The target is a CheW-like domain-containing protein from Priestia megaterium.

Target sequence: MMKILTFYINNKKYGVSIDNIITIEKNDRKITDIPKTNSIIRGVVNVRSRICPVIDLRMYLENEENELNEDKKLILFDINEKNGALLVDNTDNIMDVDTENIEEFESDRVKTKVVNQDNDVFVLIEINDFDDFLEH

Starting nanobody, numbered sequentially rather than by an antibody scheme: EVQLVESGGGLVQAGGSLRLSCAASGFTVSDYAMTWYRQAPGKEREWVAAIFKSGKTRYADSVKGRFTISRDNSKNTVYLQMNSLKPEDTAVYYCNVYLREGSASFVEYWGQGTQVTVSS

A model of the two together, with the target as the first chain:
Amino acid sequence: MMKILTFYINNKKYGVSIDNIITIEKNDRKITDIPKTNSIIRGVVNVRSRICPVIDLRMYLENEENELNEDKKLILFDINEKNGALLVDNTDNIMDVDTENIEEFESDRVKTKVVNQDNDVFVLIEINDFDDFLEH
Amino acid sequence: EVQLVESGGGLVQAGGSLRLSCAASGFTVSDYAMTWYRQAPGKEREWVAAIFKSGKTRYADSVKGRFTISRDNSKNTVYLQMNSLKPEDTAVYYCNVYLREGSASFVEYWGQGTQVTVSS
Repeated sequence: MMKILTFYINNKKYGVSIDNIITIEKNDRKITDIPKTNSIIRGVVNVRSRICPVIDLRMYLENEENELNEDKKLILFDINEKNGALLVDNTDNIMDVDTENIEEFESDRVKTKVVNQDNDVFVLIEINDFDDFLEH
Repeated sequence: EVQLVESGGGLVQAGGSLRLSCAASGFTVSDYAMTWYRQAPGKEREWVAAIFKSGKTRYADSVKGRFTISRDNSKNTVYLQMNSLKPEDTAVYYCNVYLREGSASFVEYWGQGTQVTVSS
């Protein structure tokens, strides 16, 4: 059993394990632009004296820059003592997912994990995929 | 095989214009965000412009109003129209794409670059 936070990007449902999640914040703070060295980093945000790179999940998933408005949410996370934030459209629920209900599919050399449980079907996002972006 | 080939660079006088091309193979340019970067000698690589999957565009402040990114999906090619060129635009220009591959998140591809030299 895994605990998964569900959320939305462009009306599509996704999930992420809560193991590395610190908190969820409203995007009511201005994301500070930085010189771009990577297209999925939208900027940085200061949360409680921590500087967090903001990952644009829509750019990561759809090759499209997300909108910055106050209704968006920031999912703050910590991996390997590094802080980051996922920019998402909104958050939904925390649910228990049986790992037997997680399947992996490969299309065009991309491996995607999908949860199919109790009338919920959504893509599982692996937080560890972003480790390399947190040191920039 | 993913490949990006830039062309169209050259020597031009200040105030002049150039159009750069980035011919892509191994993927469809309209499915991905495509980005132009530039690097002047002794400086870090600098983001210049992007065209997103939807066709929306963004520009660095230093080039906004002078440069235009576009694409021709029938030729699988991205363009950078550079007008009102300045000596500080002198650099090697690169096109770039990120693709998702395997279980890894992103794989980054770069062209070999095309030299733009703007004389005063």

All structures and outcomes here come from computational prediction, not from measurement.

Trial 1. In the binder's CDR2, Lys53 lies against target Asn63, their backbones hydrogen-bonded. Binder Arg58 forms a salt bridge with target Glu65 but sits near the target's positive Lys36 and Arg42. Is K53H/R58N predicted to give a stronger binder, a weaker one, or no change?

Result: A much weaker one, so the starting design remains the incumbent, the best so far. No reliable binding pose emerges. Losing the salt bridge may outweigh any relief from repulsion, though His53 could also be responsible.

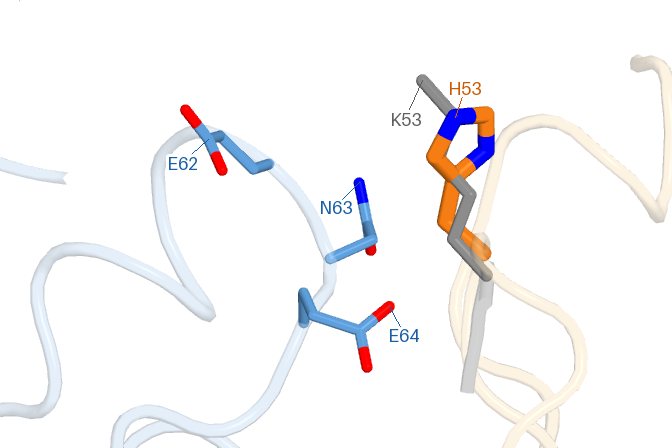
K53H beside target Glu62, Asn63 and Glu64, with the old side chain gray, the new one orange and target residues blue. These views use one predicted model apiece and draw its polar contacts as dashes; some don't hold up in repeat predictions, and the text doesn't count them.

Trial 2. In CDR3, binder Tyr98 hydrogen-bonds to target Asn38 and touches Ser39, while binder Arg100 rests on target Val110. Does Y98Q/R100Y render the binder less effective in the prediction?

Result: Yes, far less effective. The variant cannot be placed with confidence. Removing an aromatic ring at one site and a flexible cation at the other may spoil the loop's fit.

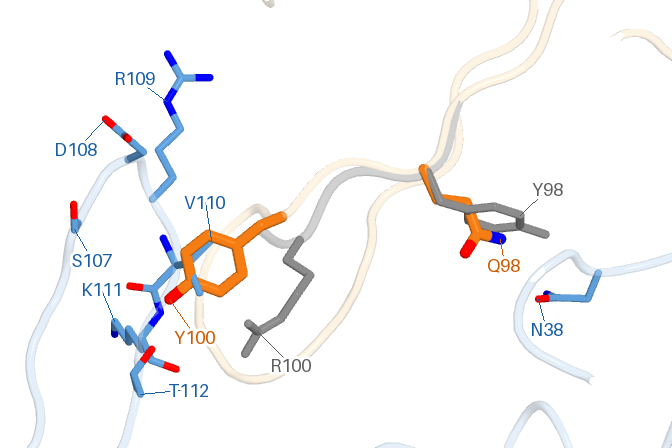
Y98Q/R100Y, overlaid on the incumbent's pose, near target Asn38, Arg109, Val110 and Lys111.

Trial 3. Ala33, in the binder's CDR1, contacts target Met59 and Asn63, with a backbone hydrogen bond to the latter. Binder Ser54 bonds to target Glu64 through both backbone and side chain. Is A33I/S54G a predicted upgrade over the incumbent?

Result: No, it is a large downgrade, with no dependable pose. Glycine has no hydroxyl to offer Glu64 and may loosen CDR2, but this pair cannot show which substitution matters.

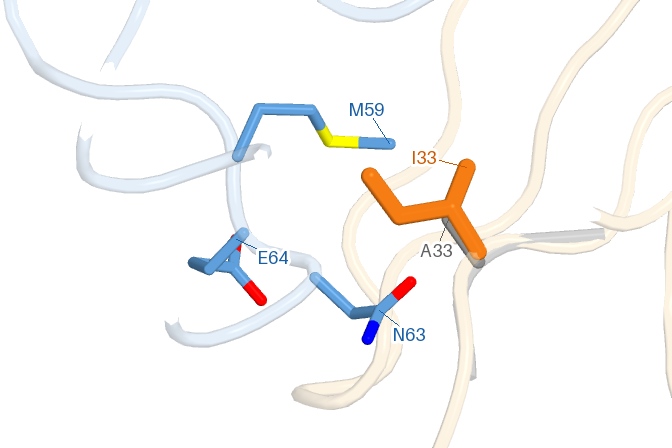
A33I, overlaid on the incumbent's pose, with target Met59, Asn63 and Glu64.

Trial 4. Binder Ala33 sits against target Met59 and Asn63, and Gly102 in CDR3 makes backbone-to-backbone hydrogen bonds with target Arg109 and Lys111. How does A33T/G102Q bind compared with the incumbent?

Result: It is predicted to bind more weakly. Thr33 keeps the old contacts and adds hydrogen bonds to Asn63, but Gln102 loses the backbone pairing and merely leans on Lys111. That loss plausibly outweighs the gain.

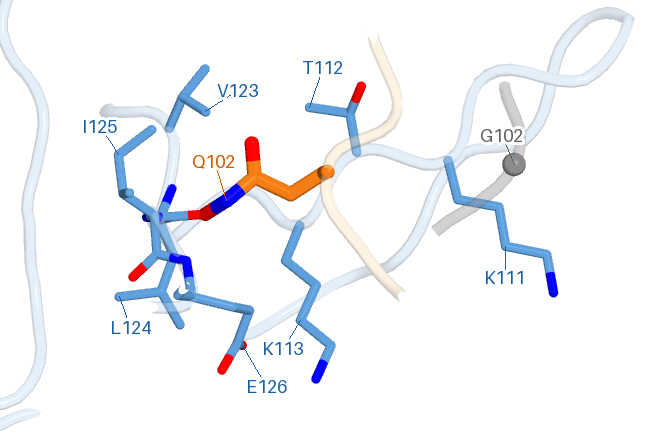
G102Q, with the old binder overlaid on the new pose, near target Lys111, Thr112 and Lys113.

Trial 5. Phe52 in CDR2 covers target Met59, Glu64 and Glu65, while Ser103 in CDR3 only grazes target Lys111 and Asp129. Where does F52L/S103T stand relative to the incumbent?

Result: Behind it in predicted binding. Leu52 reaches the same partners, and Thr103 stays peripheral. Binder Thr35 and Tyr37 gain hydrogen bonds to target Ser39 and Thr37 respectively, but binder Ala33 loses Met59. Perhaps a flat ring seats this patch better than a branched chain does.

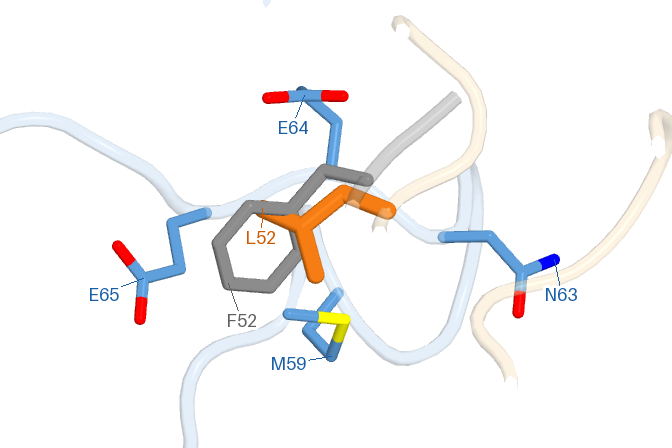
F52L among target Met59, Asn63, Glu64 and Glu65.

Trial 6. In CDR3, Ser105 brushes target Tyr60 and Asp129, and binder Phe106 lies on the target's hydrophobic Ile40, Tyr60 and Phe133. Which bin does S105R/F106P belong in: stronger, weaker, or unchanged binding?

Result: Stronger, as predicted, and it becomes the incumbent. Pro106 keeps all three partners, while Arg105 hardly reaches Asp129. Binder Tyr98 now meets Ile40, and binder Arg100 meets Tyr60. Compact, rigid proline may let the loop settle closer, although its effect cannot be separated from arginine's.

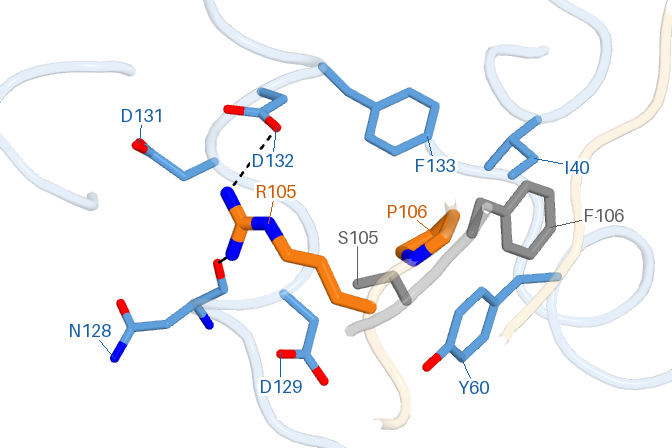
S105R/F106P near target Ile40, Tyr60, Asp129, Asp132 and Phe133.

Trial 7. In the new incumbent, Gly102 pairs with the backbone of target Arg109, and the backbone of binder Ala104 hydrogen-bonds to target Tyr60. Does G102N/A104D make the binder less effective?

Result: Yes, it is modelled as less effective. Asn102 preserves the backbone pairing, but Asp104 loses the bond to Tyr60 and lies close to the target's Glu104. Repulsion between the two carboxylates is a likely contributor.

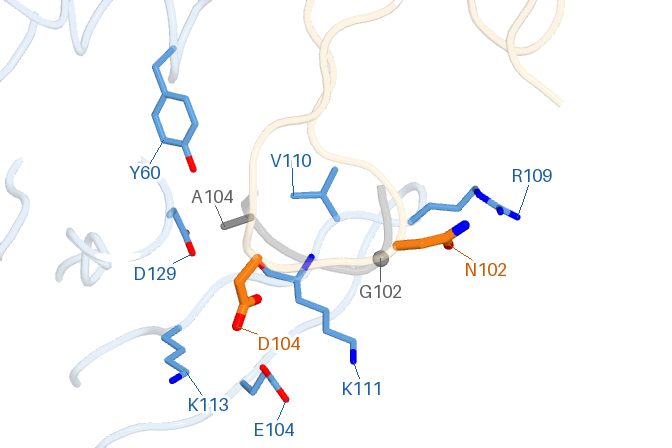
G102N/A104D with target Tyr60, Glu104, Arg109 and Asp129.

Trial 8. Binder Tyr32 in CDR1 and Lys53 in CDR2 both press against target Asn63, with Lys53 also bonded to it backbone to backbone. Is Y32D/K53H an upgrade?

Result: No, it is a steep predicted downgrade, and no trustworthy complex forms. Both substitutions may disturb the packing around Asn63. His53 has now appeared in two poor variants, though never alone.

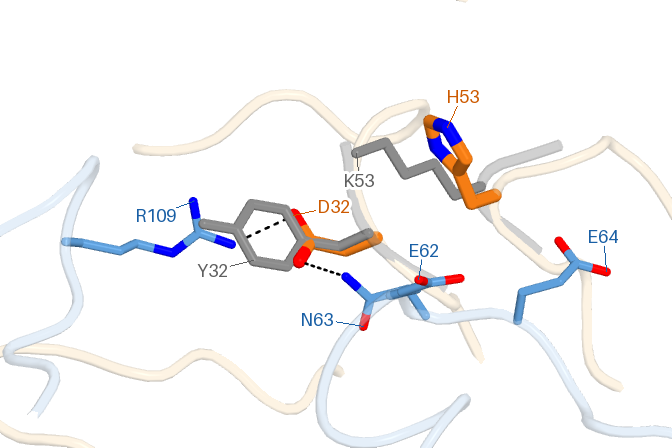
Y32D/K53H near target Glu62, Asn63, Glu64 and Arg109.

Trial 9. Binder Ala33 touches target Met59 and Asn63, whereas Lys56 in CDR2 has only marginal contact with target Glu64. How does A33D/K56T compare with the incumbent?

Result: It is expected to bind far more weakly. Its placement is too uncertain for contacts to be read. Aspartate would put a charge beside nonpolar Met59, where shedding its water is probably costly.

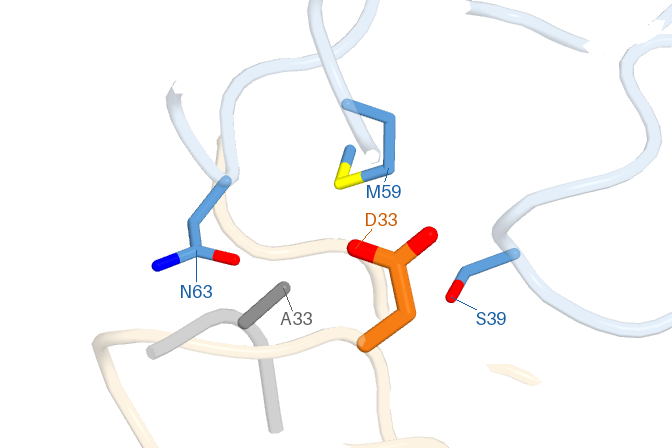
A33D beside target Ser39, Met59 and Asn63.

Trial 10. In CDR3, Glu101 lies along target Arg109, and binder Gly102 hydrogen-bonds to that residue's backbone. Where does E101L/G102S stand against the incumbent?

Result: Behind it in computed binding. Leu101 still touches Arg109, but Ser102 gives up the hydrogen bond and only skims target Arg109, Val110 and Lys111. Binder Ala104 also loses its bond to target Tyr60. Glycine may permit a loop shape that residues with side chains adopt less easily.

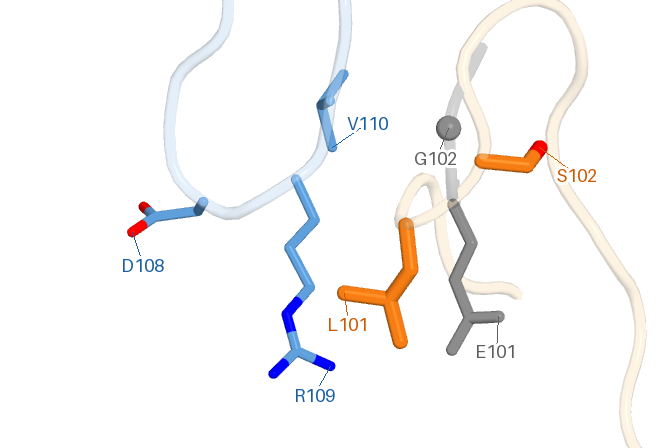
E101L/G102S alongside target Asp108, Arg109 and Val110.

Trial 11. Binder Phe52 rests on target Met59, Glu64 and Glu65, and binder Ser103 scarcely meets target Lys111. Does F52I/S103K count as stronger, weaker, or no change?

Result: Much weaker in the prediction, without a credible pose. Isoleucine, like leucine before it, may be a poor replacement for the ring. Lys103 could also be repelled by Lys111.

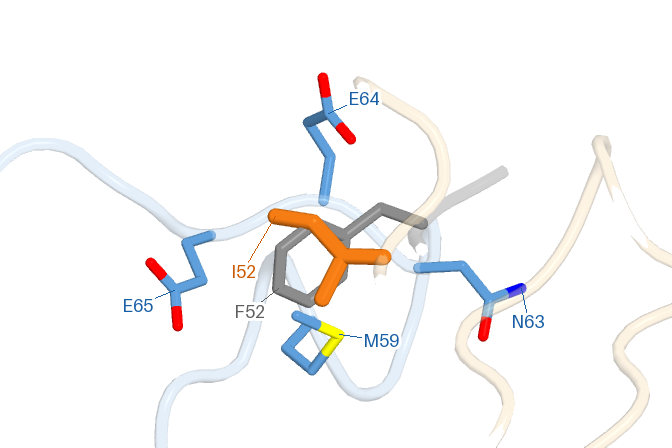
F52I with target Met59, Asn63, Glu64 and Glu65.

Trial 12. Gly26 in CDR1 just grazes target Arg109, while binder Pro106 nestles among target Ile40, Tyr60 and Phe133. Does G26S/P106K render the binder less effective?

Result: Yes, less effective as modelled. Ser26 remains at the fringe. Lys106 touches Tyr60 and hydrogen-bonds to its backbone but leaves Ile40 and Phe133, and binder Ala104 loses its own bond to Tyr60. A charged, flexible chain seems ill suited to this hydrophobic patch.

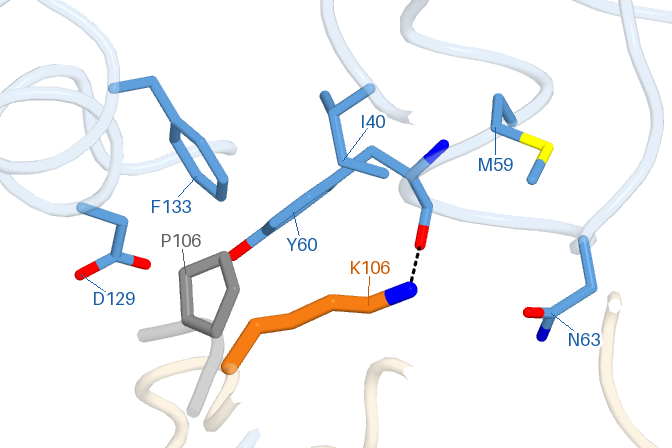
P106K near target Ile40, Tyr60 and Phe133.

Trial 13. Binder Ala33 contacts target Met59 and Asn63, and binder Ala104 bonds through its backbone to target Tyr60. Is A33I/A104G an upgrade over the incumbent?

Result: Yes, a large predicted upgrade, and it becomes the incumbent, retaining S105R/F106P. Both new residues keep the old contacts. Elsewhere, the backbone of binder Asp31 bonds to Asn63, binder Lys56 forms a salt bridge with target Glu65, and binder Tyr98 touches target Ser39.

Isoleucine may fill the space by Met59 more fully while glycine relaxes CDR3, but neither is tested alone. Since A33I also appears in trial 3, that loss probably reflects S54G or the different CDR3.

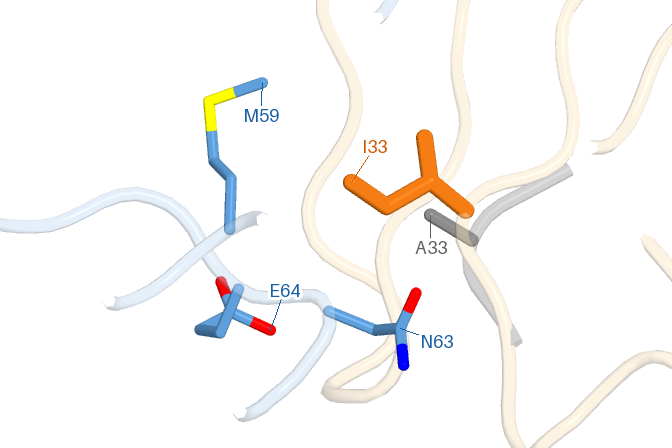
A33I beside target Met59, Asn63 and Glu64.

Trial 14. Binder Glu101 now makes a salt bridge with target Arg109, and binder Pro106 contacts target Ile40, Tyr60, Asp129, Phe130 and Phe133. How does E101D/P106N bind relative to the incumbent?

Result: Far more weakly, by prediction. The shorter Asp101 loses Arg109, and Asn106 retains only Tyr60. Binder Tyr98 trades target Ser39 and Ile40 for Phe133, and binder Tyr37 loses its bond to the Ser39 backbone. Reduced reach at 101 and polarity at 106 probably both hurt.

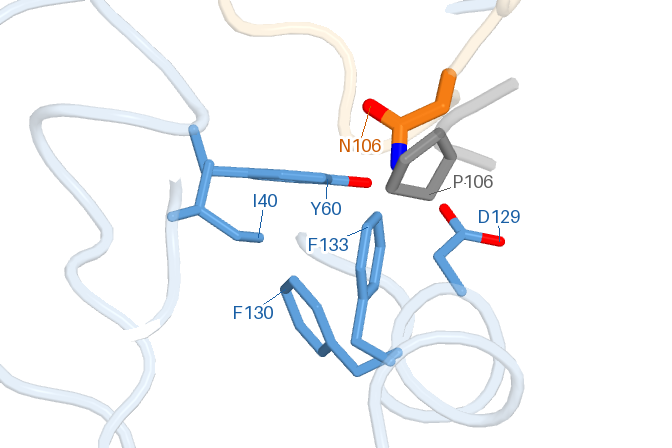
P106N among target Ile40, Tyr60, Asp129, Phe130 and Phe133.

Trial 15. Binder Asp31 and Lys53 each hydrogen-bond through their backbones to target Asn63, and Lys53 also lies against it. Where does D31K/K53Q stand relative to the incumbent?

Result: Far behind in predicted binding, with no convincing pose. Backbone bonds could in principle survive both substitutions, so the contacts do not readily explain so large a drop.

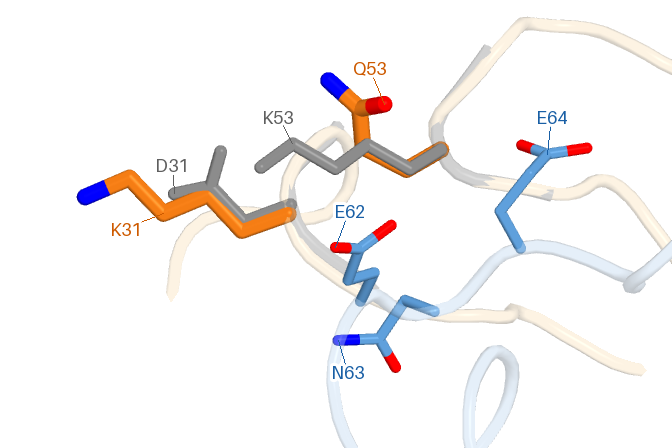
D31K/K53Q, overlaid on the incumbent's pose, near target Glu62, Asn63 and Glu64.

Trial 16. Binder Ile33 fits against target Met59 and Asn63, and Leu99 in CDR3 leans on target Arg109. Into which bin does I33L/L99T fall: stronger, weaker, or no change?

Result: Weaker, by a wide predicted margin. Leu33 holds Asn63 but loses Met59, and Thr99 barely reaches Arg109. Binder Tyr98 moves from target Ser39 to Tyr60. Side-chain shape at 33 and nonpolar reach at 99 may both matter.

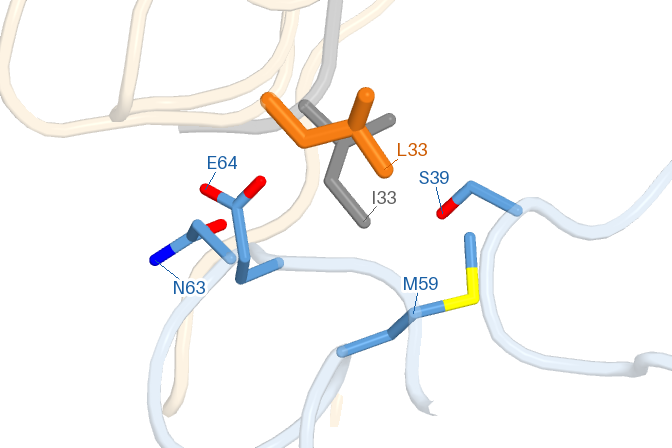
I33L with target Ser39, Met59, Asn63 and Glu64.

The best design overall is that of trial 13. It carries A33I/A104G/S105R/F106P, has a confidently modelled interface, and is predicted to bind far better than the start.

Final sequence: EVQLVESGGGLVQAGGSLRLSCAASGFTVSDYIMTWYRQAPGKEREWVAAIFKSGKTRYADSVKGRFTISRDNSKNTVYLQMNSLKPEDTAVYYCNVYLREGSGRPVEYWGQGTQVTVSS

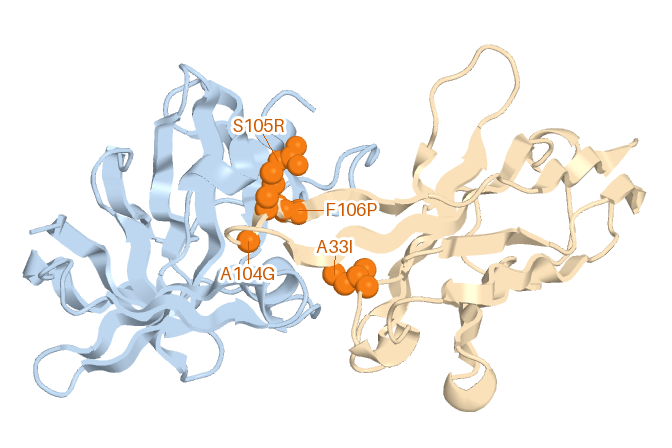
The final complex, with the target pale blue, the binder pale orange and the side chains of A33I/A104G/S105R/F106P as orange spheres.

The predictions favor a binder that holds three parts of this target, although the paired substitutions make each single preference an inference. Around target Met59 and Asn63 to Glu65, they favor nonpolar isoleucine at binder position 33, aromatic rings at 32 and 52, and a hydroxyl at 54. Binder Asp31 and Lys53 supply backbone bonds there, and positive side chains at 56 and 58 pair with target Glu65.

On the target's Ile40, Tyr60, Phe130 and Phe133 patch, they favor compact proline at binder position 106, supported by Tyr98, Arg100 and Gly104, with Arg105 reaching target Asp132. Along target Arg109 to Lys111, they favor leucine at binder position 99, glutamate at 101 for the salt bridge, and glycine at 102 for backbone pairing.

They disfavor aspartate at binder positions 33 and 104, branched aliphatic chains at 52, polar or charged residues at 106, and the tested replacements for Lys53 and Gly102. New hydrogen bonds repeatedly fail to rescue predicted binding when nonpolar contact or backbone pairing is lost.